# Fitting a minibinder to an acidic helix on a tail protein

How can one small protein meet both charged and nonpolar groups on the same surface? The site on this target, a tail protein, is a helix in which aspartates and a glutamate lie beside alanines and an isoleucine, with basic residues in a neighbouring loop. Carboxylates give up their water reluctantly, while small nonpolar side chains offer little surface to grip.

The target, which may be one domain of the full protein: MTVYTDLFNEAIDDLAATLATITGMRVVFDPEKINPPCVFIDAPSFDAFNYNIVTMNFSVKVVTLGPGNLDGLRNVLSMCAQVLAKNVAVKSGRPGYIPIGGQTFAAYDLSIDVQAQTG

The starting minibinder, 77 residues long: SSRVERLMERMANMILKKGLLPENVGDLMEGMFERYGLSKEEIREFQRLFERFLKTMPPEEAREYGEPNREFFAQYQ

Predicted complex (target, then binder):
Amino acid sequence: MTVYTDLFNEAIDDLAATLATITGMRVVFDPEKINPPCVFIDAPSFDAFNYNIVTMNFSVKVVTLGPGNLDGLRNVLSMCAQVLAKNVAVKSGRPGYIPIGGQTFAAYDLSIDVQAQTG
Amino acid sequence: SSRVERLMERMANMILKKGLLPENVGDLMEGMFERYGLSKEEIREFQRLFERFLKTMPPEEAREYGEPNREFFAQYQ
Repeated sequence: MTVYTDLFNEAIDDLAATLATITGMRVVFDPEKINPPCVFIDAPSFDAFNYNIVTMNFSVKVVTLGPGNLDGLRNVLSMCAQVLAKNVAVKSGRPGYIPIGGQTFAAYDLSIDVQAQTG
Repeated sequence: SSRVERLMERMANMILKKGLLPENVGDLMEGMFERYGLSKEEIREFQRLFERFLKTMPPEEAREYGEPNREFFAQYQ
């Protein structure tokens, strides 16, 4: 069980570092800075379990170049497979899209769990 | 230790233990600086600690991490 001092920010850092070990994968935290291809890590939801154990659920959007066509879908699924290969606890993934500057990009919404405790 | 020293220790662990790639360090540092709200002076302190950390690495690795991140830090001068 990972122990954090700044629970949520440090969990974000560690998840981002893991995803950033994927070659060519940019990790983005600010929705105004999304620039495909990238993964966007949003703020987590969380459930407290006991007085100091938390299960965090991150919505991680995998975003690739191109409009929501078949080539874009294949690319985003390939990026998702690379995320799964890093052994992060992905609960589910759903197809989606993300509009940026009047253009729509293929995306996948991954639900990722991180369990941690405060120190 | 200061929060800057703790953040640098965490970055060093990401490089040494998680295998964070040289080309991805800048994006993570930018996210850290923004989420933790570091001042310019704190970012300069982080840069000094980062350069000291690079000196503990074999020369080839120090170059791989140093060159792209030198350009990254220039935006905060």

Every structure and outcome here comes from computation, and none has been checked by experiment. Each variant is made from the running best and compared with it, and all substitutions are in the binder.

## N24A and A62G

What happens when N24 in helix 2 becomes alanine and A62 in helix 4 becomes glycine? The pair is predicted to strengthen binding and becomes the running best. N24 lies against target A20 and hydrogen-bonds to its backbone, whereas A24 only grazes it. Position 62 has no lasting target contact in either form. Alanine's preference for helices may help, but the contacts do not explain the gain.

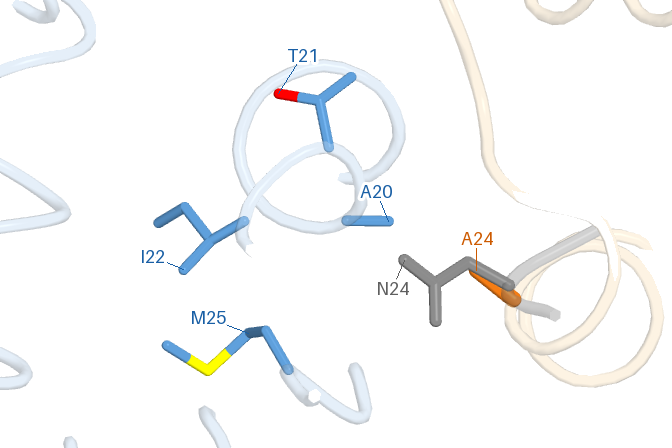
N24A near target A20, T21, I22 and M25, with the old side chain gray, the new one orange and target residues blue. Dashes in these pictures mark polar contacts in a single prediction; only those that persist from model to model count as bonds in the text.

## M14F and D27E

How does the binder take an aromatic ring at position 14 and a longer acid at 27? The result is a predicted loss. In helix 1, M14 rests against target D13 and A17, and F14 also reaches target D14. In helix 2, E27 keeps the salt bridge that D27 makes with target R26. Elsewhere, binder R6 loses its hydrogen bond to target T5. A rigid ring may suit this acidic spot less well than flexible methionine, though either substitution could be responsible.

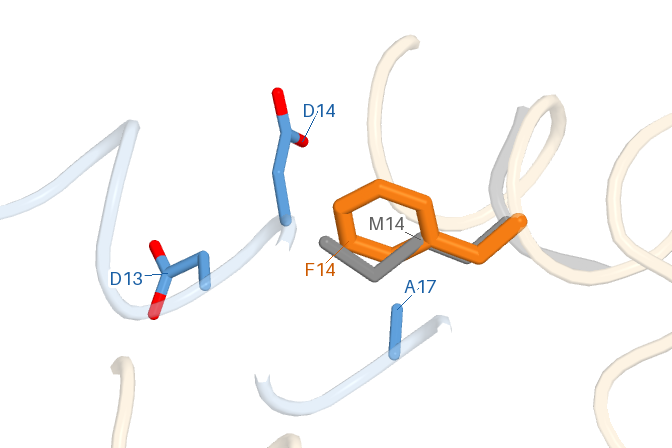
M14F beside target D13, D14 and A17.

## M14Q and L28I

What about a polar amide at 14 with a branched isoleucine at 28? Together they are predicted to weaken binding. Q14 keeps contact with target A17 but leaves target D13, as does binder M32. In helix 2, L28 covers target A16 and A17, while I28 shifts to A16 and A20. Binder K18 gains a hydrogen bond to the backbone of target D14. Thinner packing around target D13 might contribute, but the two substitutions cannot be judged separately.

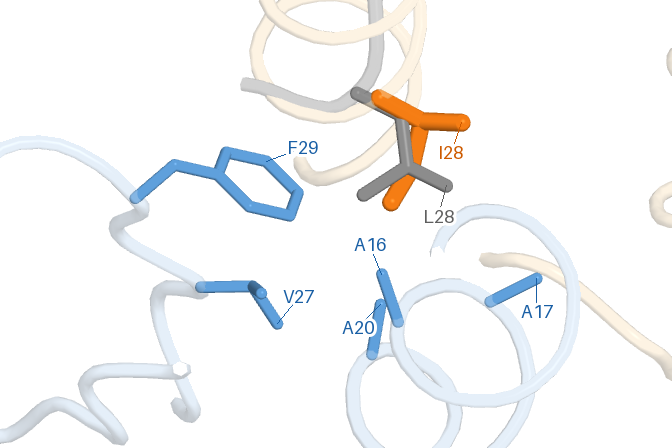
L28I among target A16, A17, A20, V27 and F29.

## L20N

Can asparagine stand in for leucine in the loop between helices 1 and 2? This substitution brings a predicted loss. L20 sits against target A20, but N20 only brushes target A17, A20 and T21. Contacts shift elsewhere, and new ones, including a salt bridge from binder R10 to target D13, do not compensate. Alanine's methyl group offers an amide no hydrogen bond, so a nonpolar side chain probably fits better here.

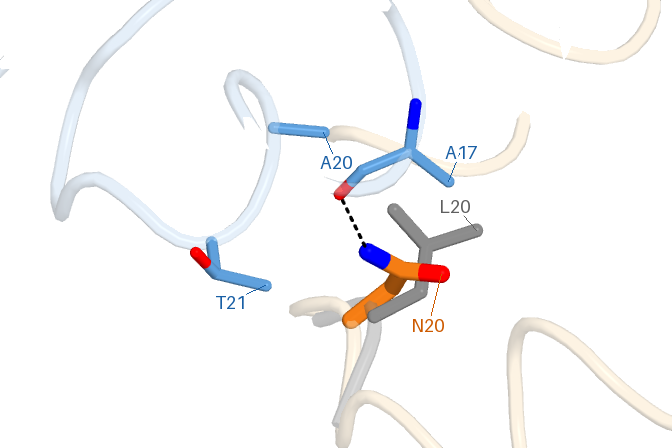
L20N near target A17, A20 and T21.

## R6M and L21R

Suppose R6 in helix 1 becomes methionine while loop residue L21 becomes arginine? Predicted binding is essentially unchanged, and the running best stays. M6 gives up the hydrogen bond to target T5 and the salt bridge with target E10. Meanwhile R21, replacing a leucine that hardly meets the target, lies against target T23 and hydrogen-bonds to the backbone of target A20, I22 and M25. Binder R10 trades its salt bridge from target D14 to D13, and binder Y36 loses its hydrogen bond to D13. Gains and losses may simply cancel.

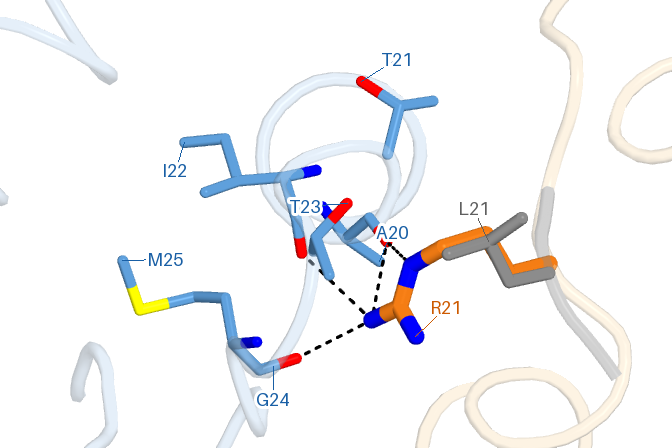
L21R beside the target stretch from A20 to M25.

## G19A and R35Y

What follows from alanine at loop position 19 and tyrosine at 35 in helix 2? The predicted loss is large. G19 only skims target T21, while R35 lies against target I12 and F29 and forms a salt bridge with target D13. The variant cannot be placed reliably on the target, so its contacts are unknown. The ring may fit poorly, or the loop may need the backbone freedom of glycine.

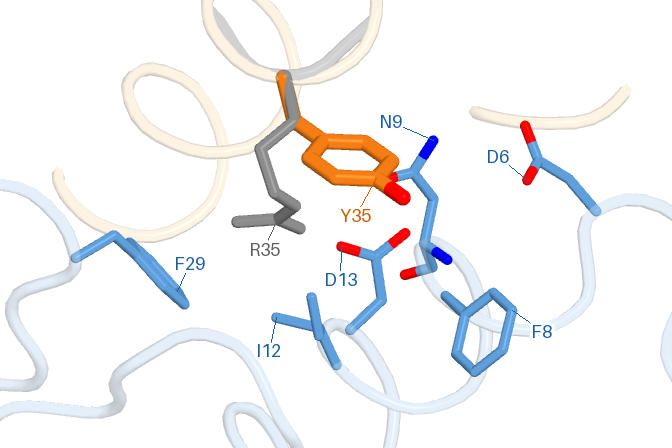
R35Y near target N9, I12, D13 and F29, with the variant laid onto the earlier design's pose.

## M14R

With acids so close, how does arginine fare at position 14? It is predicted to weaken binding. R14 keeps methionine's contacts with target D13 and A17 and adds a salt bridge with target D14, while binder M32 leaves D13. The ion pair may not repay the cost of stripping water from a charge beside alanine. All three replacements for M14 appear in weaker predicted binders, though only this one is tried alone.

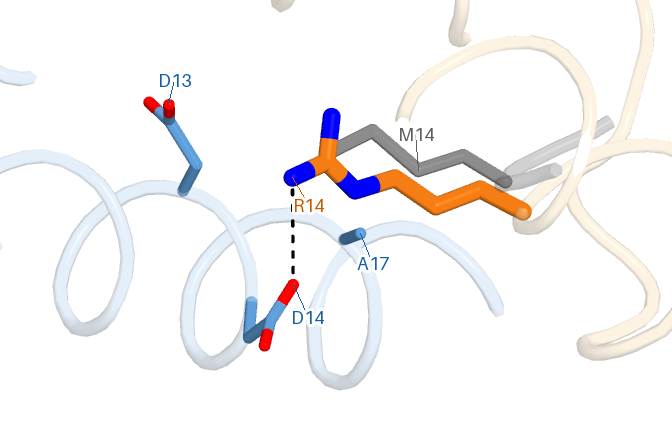
M14R beside target D13, D14 and A17.

## R6K and Y36F

How much do two conservative substitutions, R6K and Y36F, matter? They are predicted to weaken binding sharply, and no dependable arrangement of the complex emerges. In the running best, Y36 in helix 2 rests against target N9 and hydrogen-bonds to target D13. Phenylalanine lacks the hydroxyl for that bond, and lysine may not reproduce the way R6 engages target T5 and E10. Either could contribute.

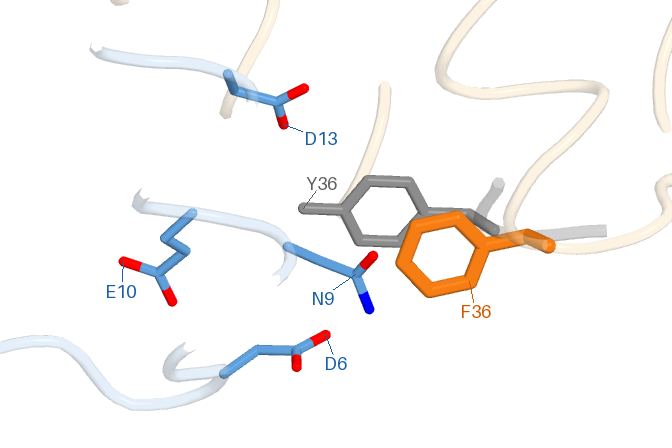
Y36F near target D6, N9, E10 and D13.

## K18Q and L28F

What if K18 in helix 1 becomes glutamine and L28 becomes phenylalanine? A large predicted loss follows, with the binder's position too uncertain to assign contacts. Beforehand, K18 touches target A17 and hydrogen-bonds to target T18, and L28 covers target A16 and A17. A ring could be too bulky against these alanines, but removing a positive charge near an acidic helix could also hurt.

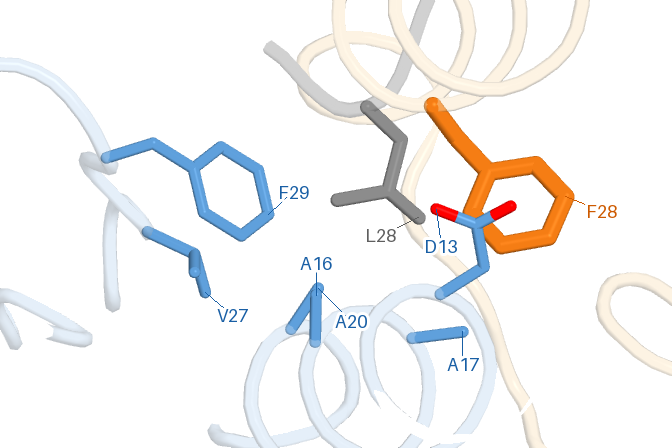
L28F among target D13, A16, A17, A20, V27 and F29.

## R6L and R35K

Can leucine at 6 and lysine at 35 replace two arginines? Predicted binding falls steeply, and the model settles on no trustworthy placement. Leucine cannot make the polar contacts of R6 with target T5 and E10. Lysine keeps the charge of R35 but may cover target I12 and F29 less well. Since R6M is tolerated alongside L21R, losing R6 need not be the whole explanation.

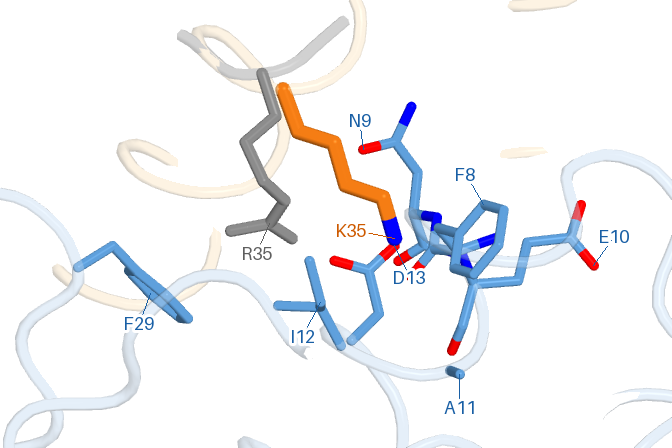
R35K near target N9, I12, D13 and F29, with the variant laid onto the earlier design's pose.

## Y36R

What does arginine do in place of tyrosine at 36? It gives a large predicted gain and becomes the running best. R36 keeps the contact with target N9 and replaces the neutral hydrogen bond to target D13 with a salt bridge. The gain belongs to this one substitution, probably because a guanidinium group offers the carboxylate both opposite charge and hydrogen bonds. Binder M32 leaves target D13 here too, so that departure alone is a poor explanation for earlier losses.

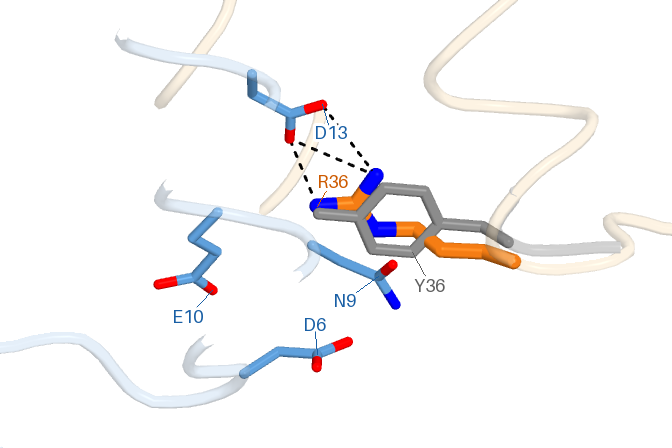
Y36R near target D6, N9, E10 and D13.

## L28I and G66S

How does isoleucine at 28 fare alongside serine at 66 in helix 4? This pair is predicted to strengthen binding, and both substitutions are carried forward. I28 covers target A16 and A17 just as leucine does, and position 66 makes no steady contact either way. Binder D27 gains a hydrogen bond to the backbone of target V27, and binder M32 returns to target D13. The interface may be seated a little better. Since L28I also appears in a predicted loss, its value may depend on its surroundings.

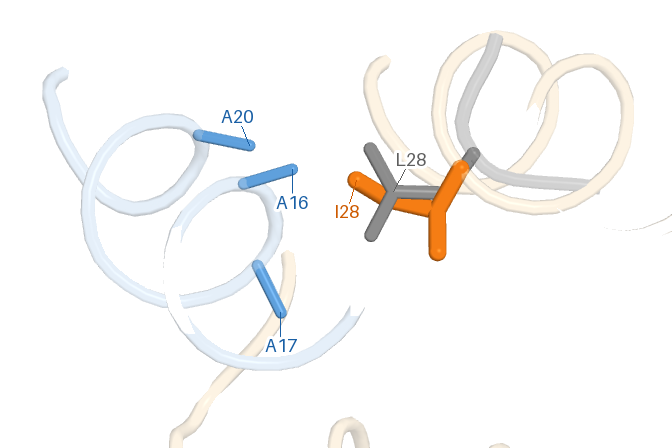
L28I against target A16, A17 and A20.

## R6K and R10Y

What is the effect of lysine at 6 and tyrosine at 10, both in helix 1? The variant is predicted to bind far more weakly. K6 loses the salt bridge with target E10 and scarcely reaches target T5. Y10 lies against target D13 and D14 and hydrogen-bonds to D14 and the backbone of target E10, but the salt bridges of R10 with E10 and D14 are gone. Neutral hydrogen bonds appear to be a poor exchange for charge pairing here.

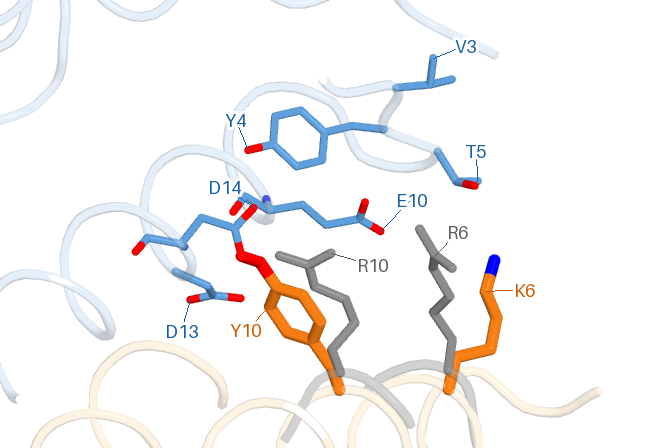
R10Y and R6K near target T5, E10, D13 and D14.

## G31K and E34L

What comes of lysine at 31 and leucine at 34, both in helix 2? The outcome is a large predicted loss. K31 meets target F29 more fully than glycine does, but L34 gives up the salt bridge from E34 to target K33 and finds no replacement. Binder D27 also loses its links to target R26 and V27, and binder I28 leaves target A17. A long side chain replacing glycine may push the helix away, and the added positive charge may suit this basic loop poorly.

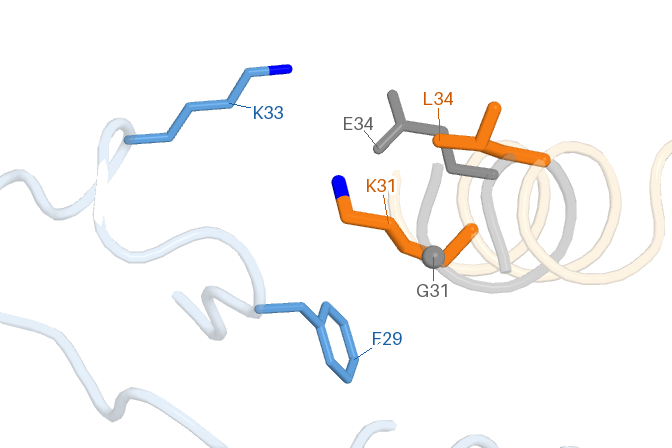
G31K and E34L near target F29 and K33.

## R35L and P68K

Now what if R35 becomes leucine and P68 in helix 4 becomes lysine? The pair yields a predicted gain and becomes the running best. L35 keeps contact with target I12 but gives up target N9, F29 and the salt bridge with target D13. Binder R10 now pairs with D13, as R36 already does, which may make a charge at 35 dispensable. Position 68 stays clear of the target, but replacing proline could steady its helix, so the credit cannot be assigned.

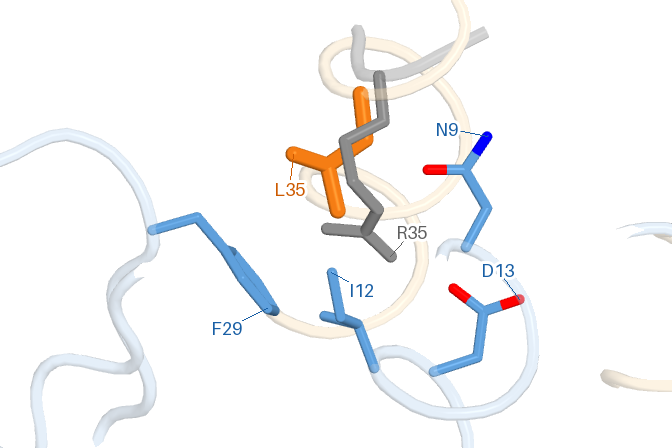
R35L near target N9, I12, D13 and F29.

## L35R and K55E

What happens if arginine returns to 35 while K55 in helix 3 becomes glutamate? Predicted binding hardly moves, so the running best keeps L35 and K55. R35 touches target I12 and regains target N9 and the salt bridge with target D13, while binder R10 lets go of D13. Position 55 has no steady contact. The arginines seem to take turns at this carboxylate, which could explain why nothing is gained.

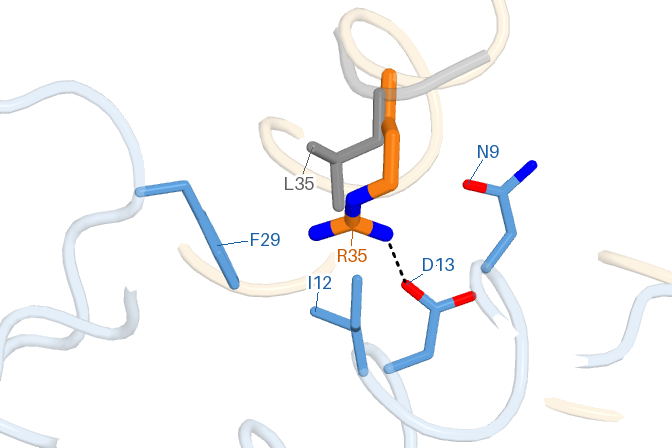
L35R near target N9, I12, D13 and F29.

## R6E and R36Y

How does the design respond to glutamate at 6 and tyrosine back at 36? These are predicted to weaken binding greatly, leaving no credible placement on the target. In the running best, R6 pairs with target E10, and R36 with target D6 as well as D13. Tyrosine cannot form those salt bridges, and glutamate would bring like charge toward E10. Both plausibly contribute.

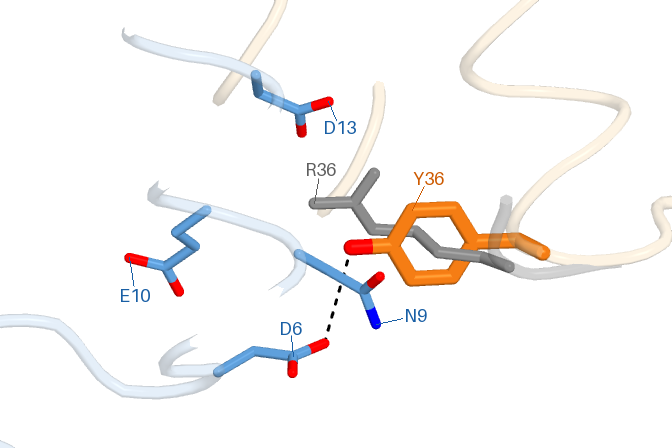
R36Y near target D6, N9, E10 and D13.

## L35Y and R36K

What about tyrosine at 35 next to lysine at 36? Here the predicted loss is large. Y35 lies against target N9 and F29 instead of target I12. K36 keeps the salt bridge with target D6 but loses N9 and target D13, and binder R10 also parts from D13. Positive charge alone may be insufficient at 36, although the neighbouring ring could be what disturbs the fit.

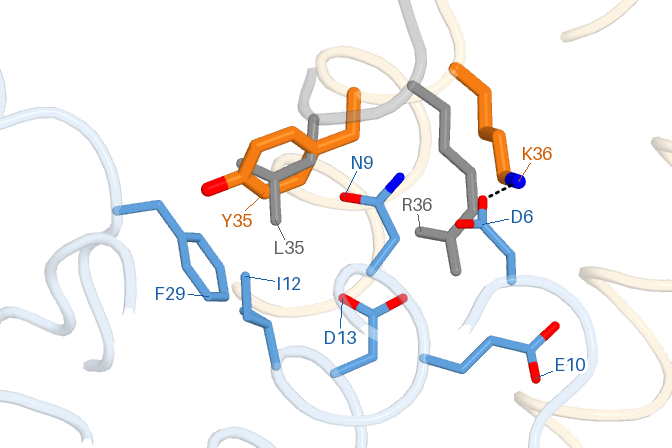
R36K and L35Y near target D6, N9, E10, I12, D13 and F29.

## D27Y

Can tyrosine take the place of aspartate at 27? On its own, this substitution is predicted to weaken binding severely. D27 forms a salt bridge with target R26, touches target V27 and hydrogen-bonds to its backbone. Y27 merely lies against R26. Binder R10, K18 and A24 also lose contacts across the target helix, despite a new salt bridge from binder E34 to target K33. The small acid probably helps position the whole interface.

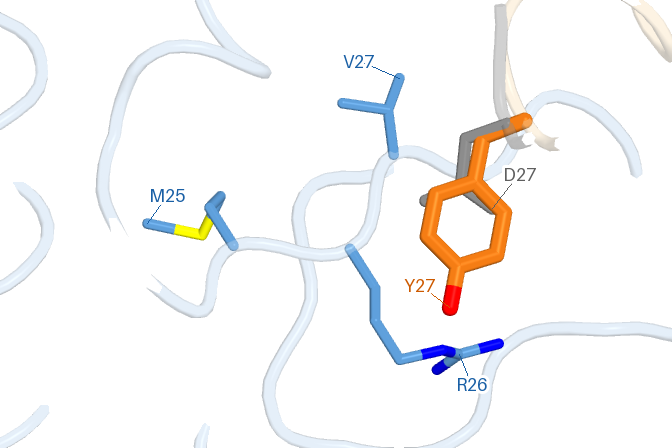
D27Y beside target M25, R26 and V27.

## The resulting design

The overall best is the variant that introduces R35L and P68K, and it also carries N24A, L28I, Y36R, A62G and G66S. It is predicted to bind far more strongly than the start, with a confidently modelled interface.

Its sequence: SSRVERLMERMANMILKKGLLPEAVGDIMEGMFELRGLSKEEIREFQRLFERFLKTMPPEEGREYSEKNREFFAQYQ

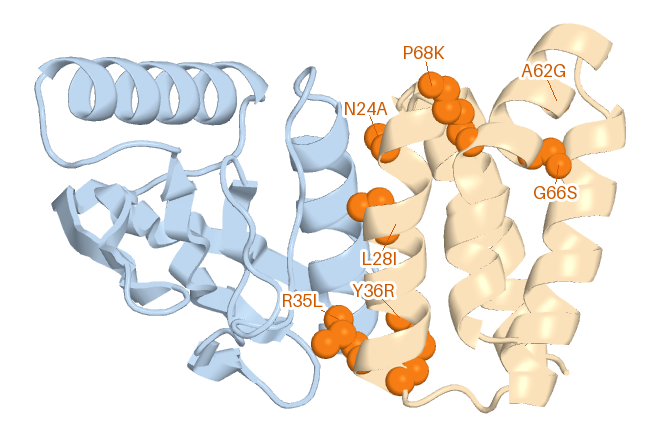
The whole final complex, with the target pale blue, the binder pale orange and side chains that differ from the start shown as orange spheres.

## What this target wants from a binder

The predictions favor arginines facing the target's acids. The clearest case is binder R36, which pairs with target D6 and D13. Binder R10 meets target E10, D13 and D14, and binder R6 meets target T5 and E10, though one variant does without R6 at no predicted cost. Facing the basic loop, the predictions favor an acid at binder position 27 for target R26, while binder E30 pairs with target K33.

Between these charged regions, they favor nonpolar side chains of moderate size: binder M14, L20 and I28 over target A16, A17 and A20, with A24 and K18 alongside. At binder position 35, beside target I12, leucine and arginine both serve.

The predictions argue against arginine at binder position 14, asparagine at 20 and tyrosine at 27. With less certainty, because the evidence comes from paired substitutions, they also disfavor rings at 10, 14, 28 and 35, lysine in place of the interface arginines, and the combination of G31K and E34L.